# A nanobody against a Microbotryum protein, side chain by side chain

The starting design was a nanobody that sat across several strands of the BQ5605_C002g01028 protein from Microbotryum and reached over to the N-terminal end of the target chain. All structures and outcomes described here were computed, and none was measured in an experiment.

Target sequence, possibly one domain of the protein: MELVSKPSRKVVLDKEELSRFVRGSRVKFVRGLGMGEVALVRSGEATWVEAREAVRKGLGGEVVARVG

Starting nanobody: QVQLQESGGGLVQAGGSLRLSCAASGTISGILLTGWYRQAPGKEREFVATIFRGGRTYYADSVKGRFTISRDNAKNTVYLQMNSLKPEDTAVYYCAVLKRDSYDPNTADYYWGQGTQVTVSS

The two are predicted to dock like this:
């Protein structure tokens, strides 16, 4: 389990960036999701969504943590 | 502050089953996900399974179909049911949570339990 966003540096991706991120591309200095990894995205106030689900819903957001 | 206590580890023969428990106490509001990790001697800690607050689950390929993660919200406990155990599953198993900060809802941090030993003999 690894935090992606830190208090001093939030990693906020729009839907296009998040799509590339979940496919494994480096985005905004963050390595993309690996095979078997999942990520937690905050796509609004109190809205927490798994990253691939966020992409399917056409959402971006803050990448909070990766698990894998 | 949240505290995690694992239990349920032990010695079991190959093909056997164990159920691990991860009981959360203290400030348990804001838990976003709970996961199980394991570390065998001389190896890096590896991901096993996770359950998101909404109930969605994910598993490492090496345990898929054999292990099941579940949650009992009334007991603030997450379980890992381990079936068809193999010697390669021998490790210290840790639970961890990602929890939103009580004072800054835009930050989160993770907390680890102390681990429970699982030993699978051939």

Residues are numbered sequentially along each chain, not by an antibody scheme.

In the binder's CDR1 loop, L32 lay against target L40 and W48, and L33 against target M1. In CDR2, F52 and Y58 covered the area around target V38 and E50, while binder R56 formed salt bridges with target E50 and E53. Framework residues Y37 and F47 met the two ends of the target chain. CDR3 touched the target's N-terminal stretch, along with its R42 and W48.

## The strand face and the target's N-terminus

Trial 1 altered the binder by L32E+Y58F+A108K, and its predicted grip loosened. The variant had no reliable placement on the target. Glutamate put a charge where L32 had met hydrophobic target L40 and W48, phenylalanine lacked the hydroxyl for Y58's hydrogen bond to target E50, and lysine added bulk near target L3 and V64. Any of these could have hurt. The starting design remained the incumbent, the best design so far and the base for the next trial.

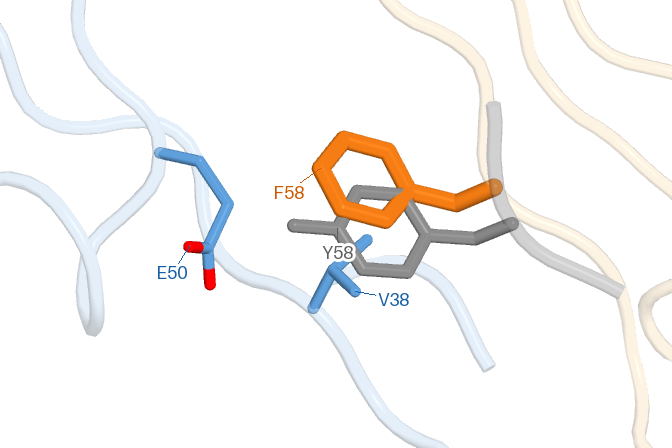
Binder Y58F beside target V38 and E50, with the old side chain gray, the new one orange and target residues blue. Dashes in these pictures mark polar contacts in a single prediction; the discussion ignores those that don't recur across predictions.

In trial 2, L98Y+T107D weakened predicted binding. Binder L98 had rested on target M1, and T107 on target P7. Tyrosine may have been too large for its space, but the new complex was too uncertain to show this.

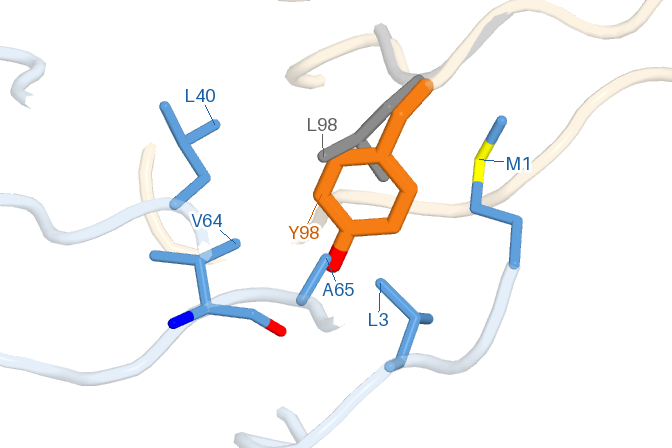
L98Y, laid onto the incumbent's pose, among target M1, L3, L40, V64 and A65.

Predicted affinity after L32F+Y58R, in trial 3, was reduced. A rigid ring replaced the leucine against target L40 and W48, and a flexible cation replaced the tyrosine over target V38 and E50. Arginine might seem a natural partner for that glutamate, but no convincing binding arrangement emerged.

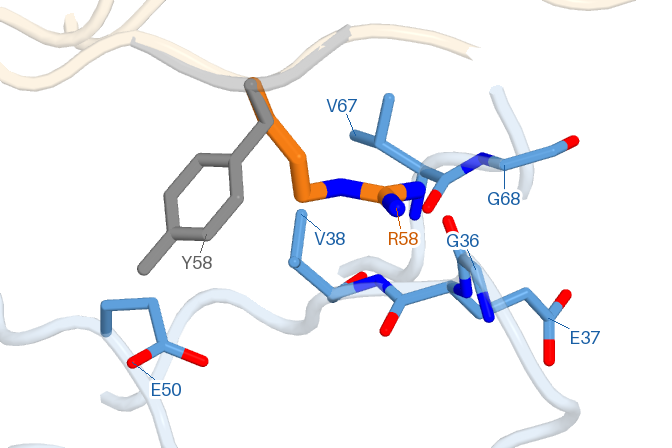
Y58R, laid onto the incumbent's pose, with target G36, E37, V38, E50, V67 and G68.

Trial 4, R56E+Y58N+T107V, was predicted to disfavor complex formation. Reversing the charge of binder R56 plausibly turned attraction to target E50 and E53 into repulsion. The variant also gave up the ring over target V38 and changed the side chain next to target P7. It could not be placed with confidence, and the causes could not be separated.

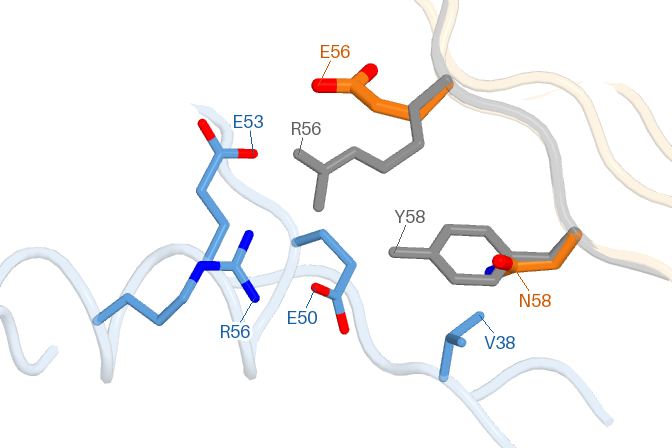
Binder R56E+Y58N, laid onto the incumbent's pose, near the target's V38, E50, E53 and R56.

Trial 5 changed the binder by Y110V, which tightened its modelled grip. Valine kept the tyrosine's packing against target M1 and L3, suggesting that a compact aliphatic group suited these nonpolar neighbors better than a long, hydroxyl-tipped ring. The gain came even though hydrogen bonds from binder Y58 to target E50 and from binder N106 to target K10 disappeared. This variant became the incumbent.

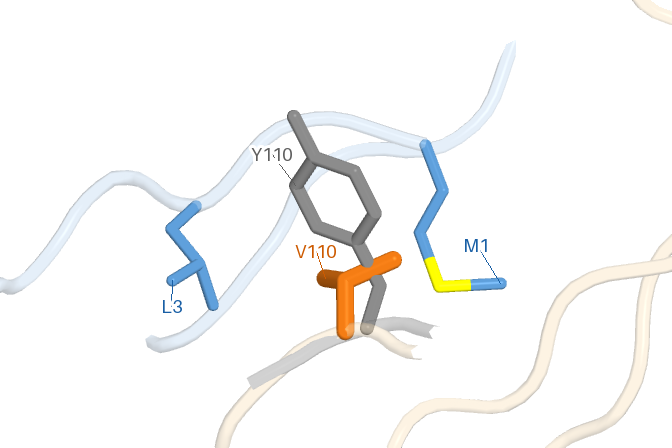
Y110V next to target M1 and L3.

## The rim of the interface

In trial 6, R53S left predicted binding about unchanged. Binder R53 had only grazed target W48, and serine made no lasting contact. Target E50 also lost its packing with binder F52 and its salt bridge with binder R56, apparently at little cost. The substitution was not kept.

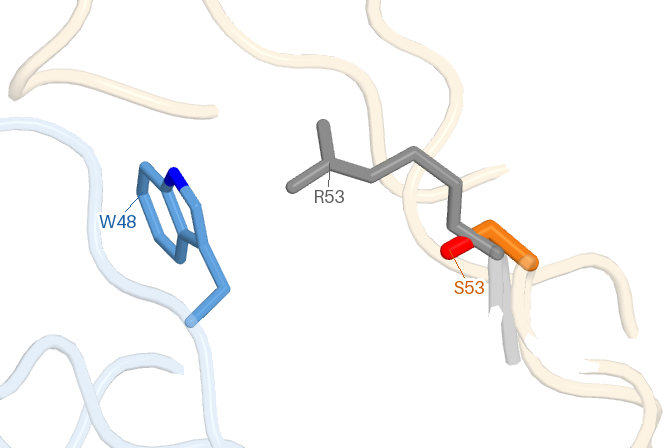
R53S near target W48.

Computed affinity after G54N+T107D, in trial 7, improved. Binder T107 had by now only brushed target K10, whereas aspartate formed a salt bridge with it. N54 came lightly against target E53, where glycine had made no steady contact, and the bridge between binder R56 and target E50 was lost.

The new charge pair is an appealing explanation, but neither substitution was tested alone, and T107D had also been part of the setback in trial 2. Both were carried into the new incumbent.

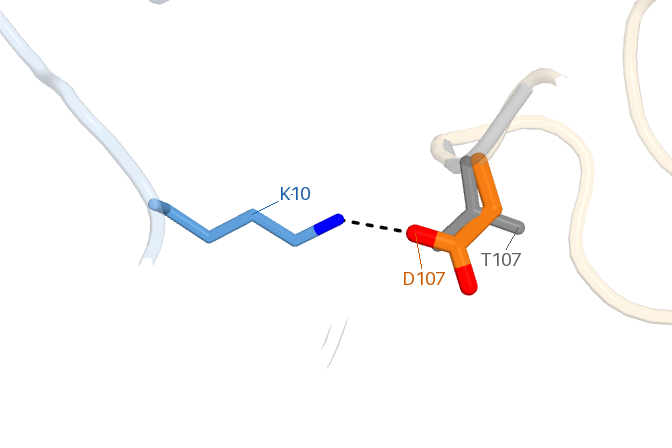
T107D with target K10.

Trial 8, P105I, was predicted to leave complex formation essentially unaffected. Proline and isoleucine each just skimmed target W48, so the larger side chain seemed to find nothing more to cover. The incumbent kept its proline.

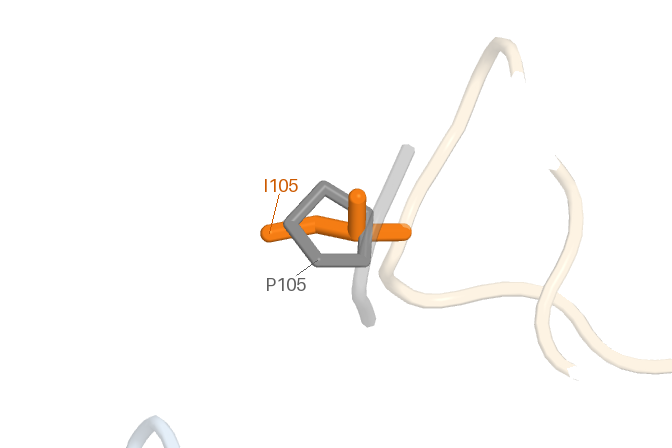
P105I, with no target residue close enough to be drawn.

## The hydrophobic patch around target L40

Trial 9 altered the binder by L32F+L33M+L98R, and its predicted grip loosened sharply. All three leucines had nonpolar partners on the target: L40 and W48 for binder L32, M1, L40 and V67 for L33, and A65 for L98. Burying arginine in such surroundings is usually costly, and the other substitutions may have disturbed the fit. No dependable structure was available to check either idea.

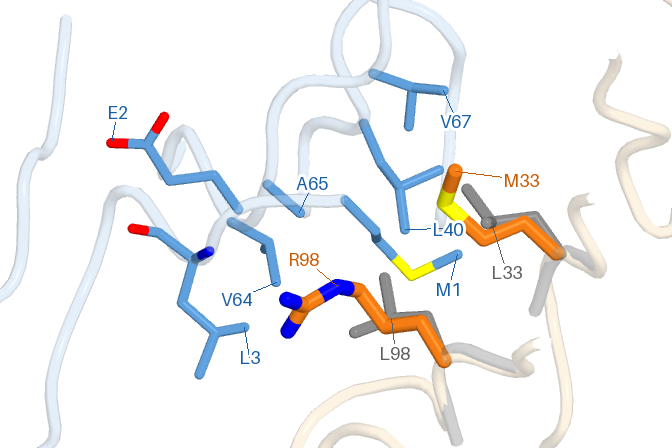
L98R+L33M, laid onto the incumbent's pose, among target M1, E2, L3, L40, V64, A65 and V67.

In trial 10, F52R+Y58T+R100L greatly weakened predicted binding. Binder F52 had covered target V38, L40 and E50, with Y58 alongside, and R100 had leaned on target W48. The variant found no clear seat. Trading both CDR2 rings for a charged side chain and a small polar one probably removed much of the cover over this patch.

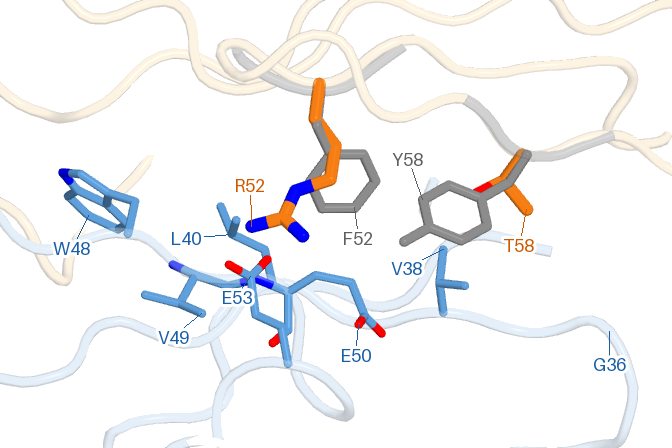
F52R+Y58T, laid onto the incumbent's pose, with target residues including V38, L40, W48 and E50.

Expected affinity after L33F+F52Q, in trial 11, was much reduced. Phenylalanine may have crowded the space that L33 filled between target M1, L40 and V67, while glutamine offered a polar amide to target V38 and L40. The binder's position was again unresolved.

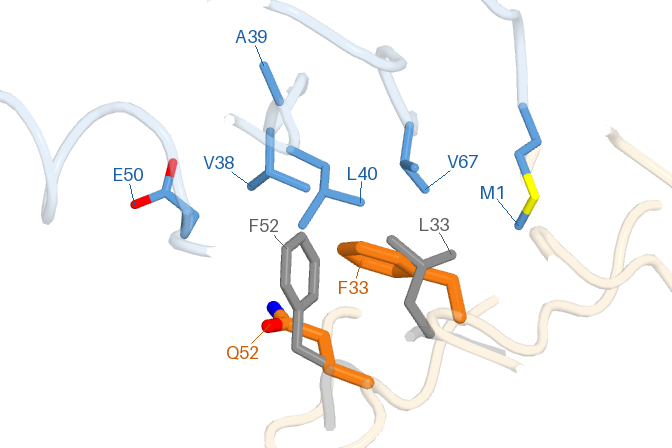
L33F+F52Q with target M1, V38, A39, L40, E50 and V67.

Trial 12, Y58D+R100L, was predicted to disfavor complex formation strongly. Aspartate removed the ring over target V38 and would have put a negative charge near target E50, though no trustworthy complex was obtained. Leucine at binder position 100, previously a contact with target W48, was shared with trial 10, but its own effect was never isolated.

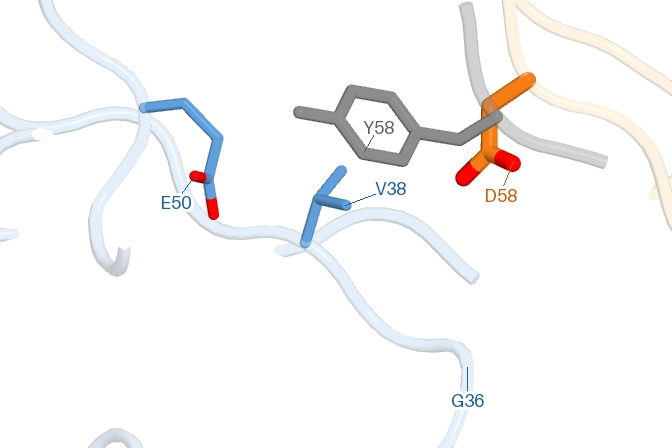
Y58D near target G36, V38 and E50.

Trial 13 changed the binder by L32T+F52I+R100M, and its computed grip became far looser. This time the contacts could be read. T32 still met target L40 and W48, and M100 lay against target W48 and V64. I52, however, only grazed target L40, where phenylalanine had spanned V38, L40 and E50.

Elsewhere, binder R53 settled against target W48, and binder N106 let go of target R42. The shrunken footprint at position 52 suggests that a broad ring mattered beyond simple hydrophobicity, although the other substitutions may share the blame.

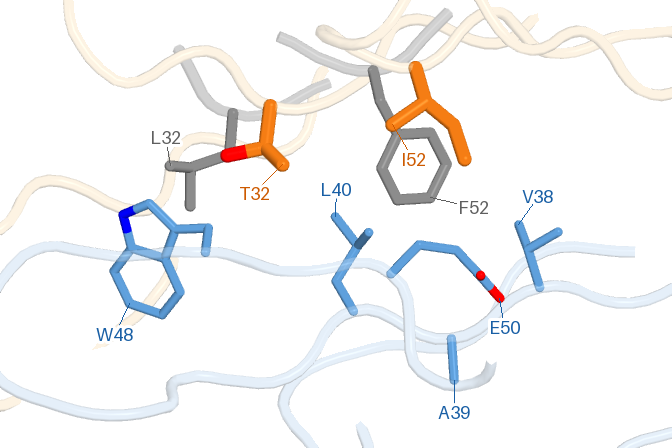
F52I+L32T with target V38, A39, L40, W48 and E50.

In trial 14, L33I+G35N weakened modelled binding by a wide margin. Isoleucine branches closer to the backbone than leucine and may have fitted poorly among target M1, L40 and V67. Asparagine added a side chain where binder G35 had been just within reach of target M1. Crowding is a reasonable guess, but the variant's placement was uncertain.

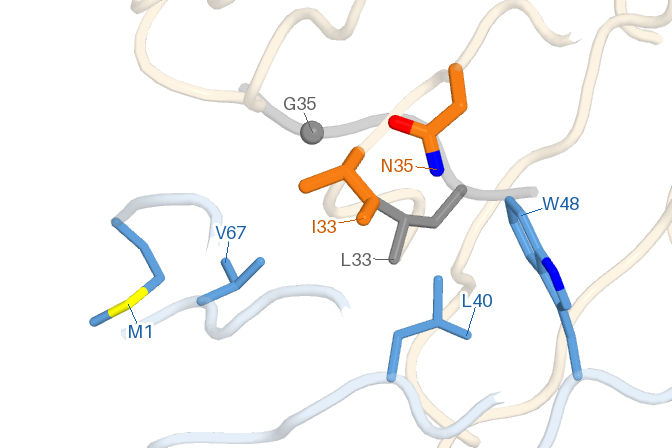
L33I+G35N with target M1, L40, W48 and V67.

## CDR3, from target M1 to R42

Predicted affinity after V110Y, in trial 15, fell steeply. This undid trial 5 in a binder that now carried G54N+T107D. Valine had nestled against target M1 and L3, and with tyrosine restored the complex was no longer well defined. Tyrosine had reached the same partners in the starting design, but single substitutions in both directions favored valine.

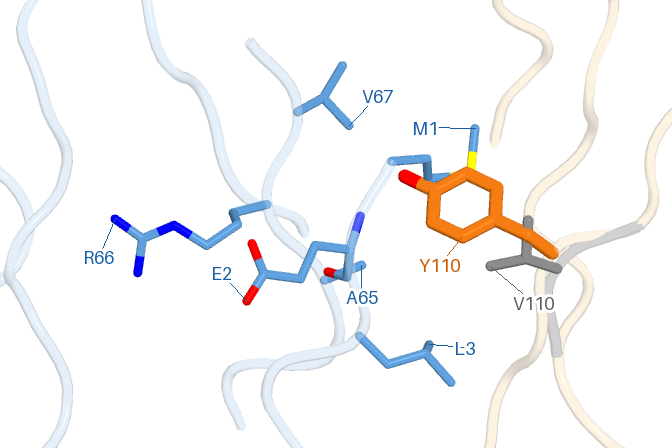
V110Y, laid onto the incumbent's pose, with target M1, E2, L3, A65, R66 and V67.

Trial 16, L98F, was computed to disfavor complex formation. The ring reached target L3, L40 and V64 as well as leucine's partner, A65. But binder V110 lost its contact with target L3, D107 its salt bridge with target K10, and N106 its packing against target R42. The larger residue seems to have gained local contact by displacing the rest of CDR3. The trial 7 design remained the incumbent.

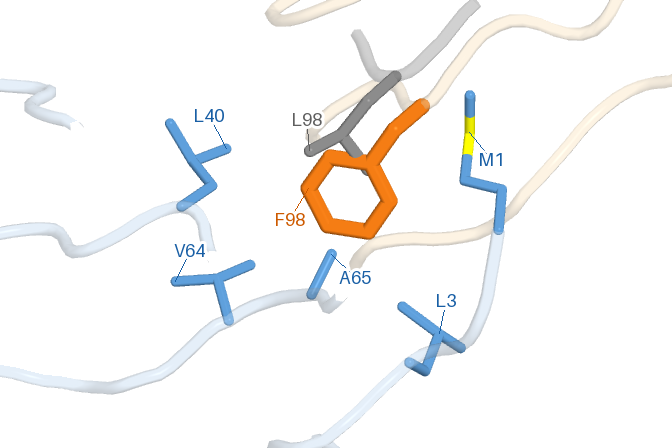
L98F among target M1, L3, L40, V64 and A65.

Trial 17 altered the binder by R100I+Y103D+N106G, and its predicted grip tightened greatly. I100 kept the contact with target W48, now with a wholly nonpolar side chain. Y103 had had no steady partner, whereas D103 made a backbone hydrogen bond with target R42. G106 gave up asparagine's hydrogen bond and packing with that arginine, and lay lightly by target S5, K6, P7 and E62.

Unchanged neighbors took on new roles. Binder P105 packed against target R42, and D104 took over the target K10 salt bridge from D107, despite coming close to the like charge of target E62. Glycine's flexibility may have let the loop resettle, but the credit belongs to the three substitutions together. All were kept.

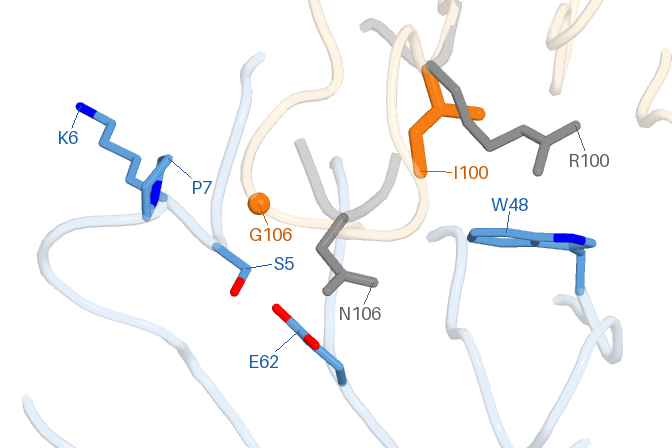
N106G+R100I, with the old binder laid onto the new pose, near target S5, K6, P7, W48 and E62.

## The interface as a whole

The best design was that of trial 17, predicted to bind far better than the start. It carried G54N+R100I+Y103D+N106G+T107D+Y110V, and its interface was modelled with confidence.

Final nanobody: QVQLQESGGGLVQAGGSLRLSCAASGTISGILLTGWYRQAPGKEREFVATIFRNGRTYYADSVKGRFTISRDNAKNTVYLQMNSLKPEDTAVYYCAVLKIDSDDPGDADVYWGQGTQVTVSS

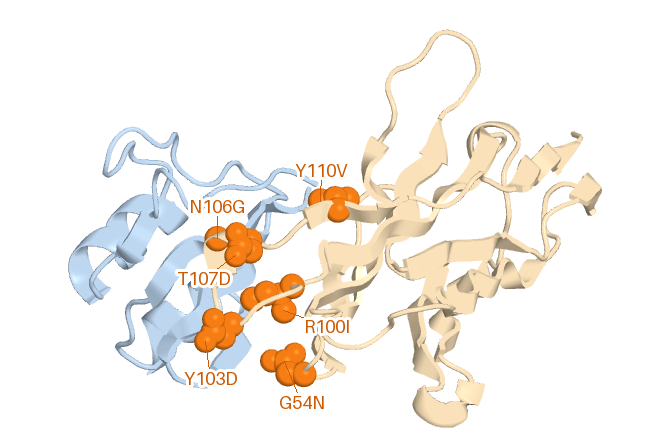
The final complex, with the target pale blue, the binder pale orange and side chains that differ from the start as orange spheres.

The predictions favored a closely fitted hydrophobic center. That meant leucines at binder positions 32, 33 and 98 against target M1, L40, W48, A65 and V67, with aromatic F52 and Y58 over the area around target V38. Binder Y37, F47 and T50 held the target's termini but were never varied.

In CDR3, the best-supported preference was for compact valine over tyrosine at position 110. The favored loop also offered an aspartate to target K10, from position 107 or 104. In its best form it combined nonpolar I100 on target W48, D103 and P105 at target R42, and glycine at 106. In CDR2, binder R56 kept a positive charge beside target E53, while its bridge to target E50 appeared dispensable.

The predictions argued against extra bulk at binder positions 98 and 110. On the weaker evidence of combined substitutions, they also disfavored charging or reshaping the central leucines, removing the rings at 52 and 58, and placing acids near target E50 and E53.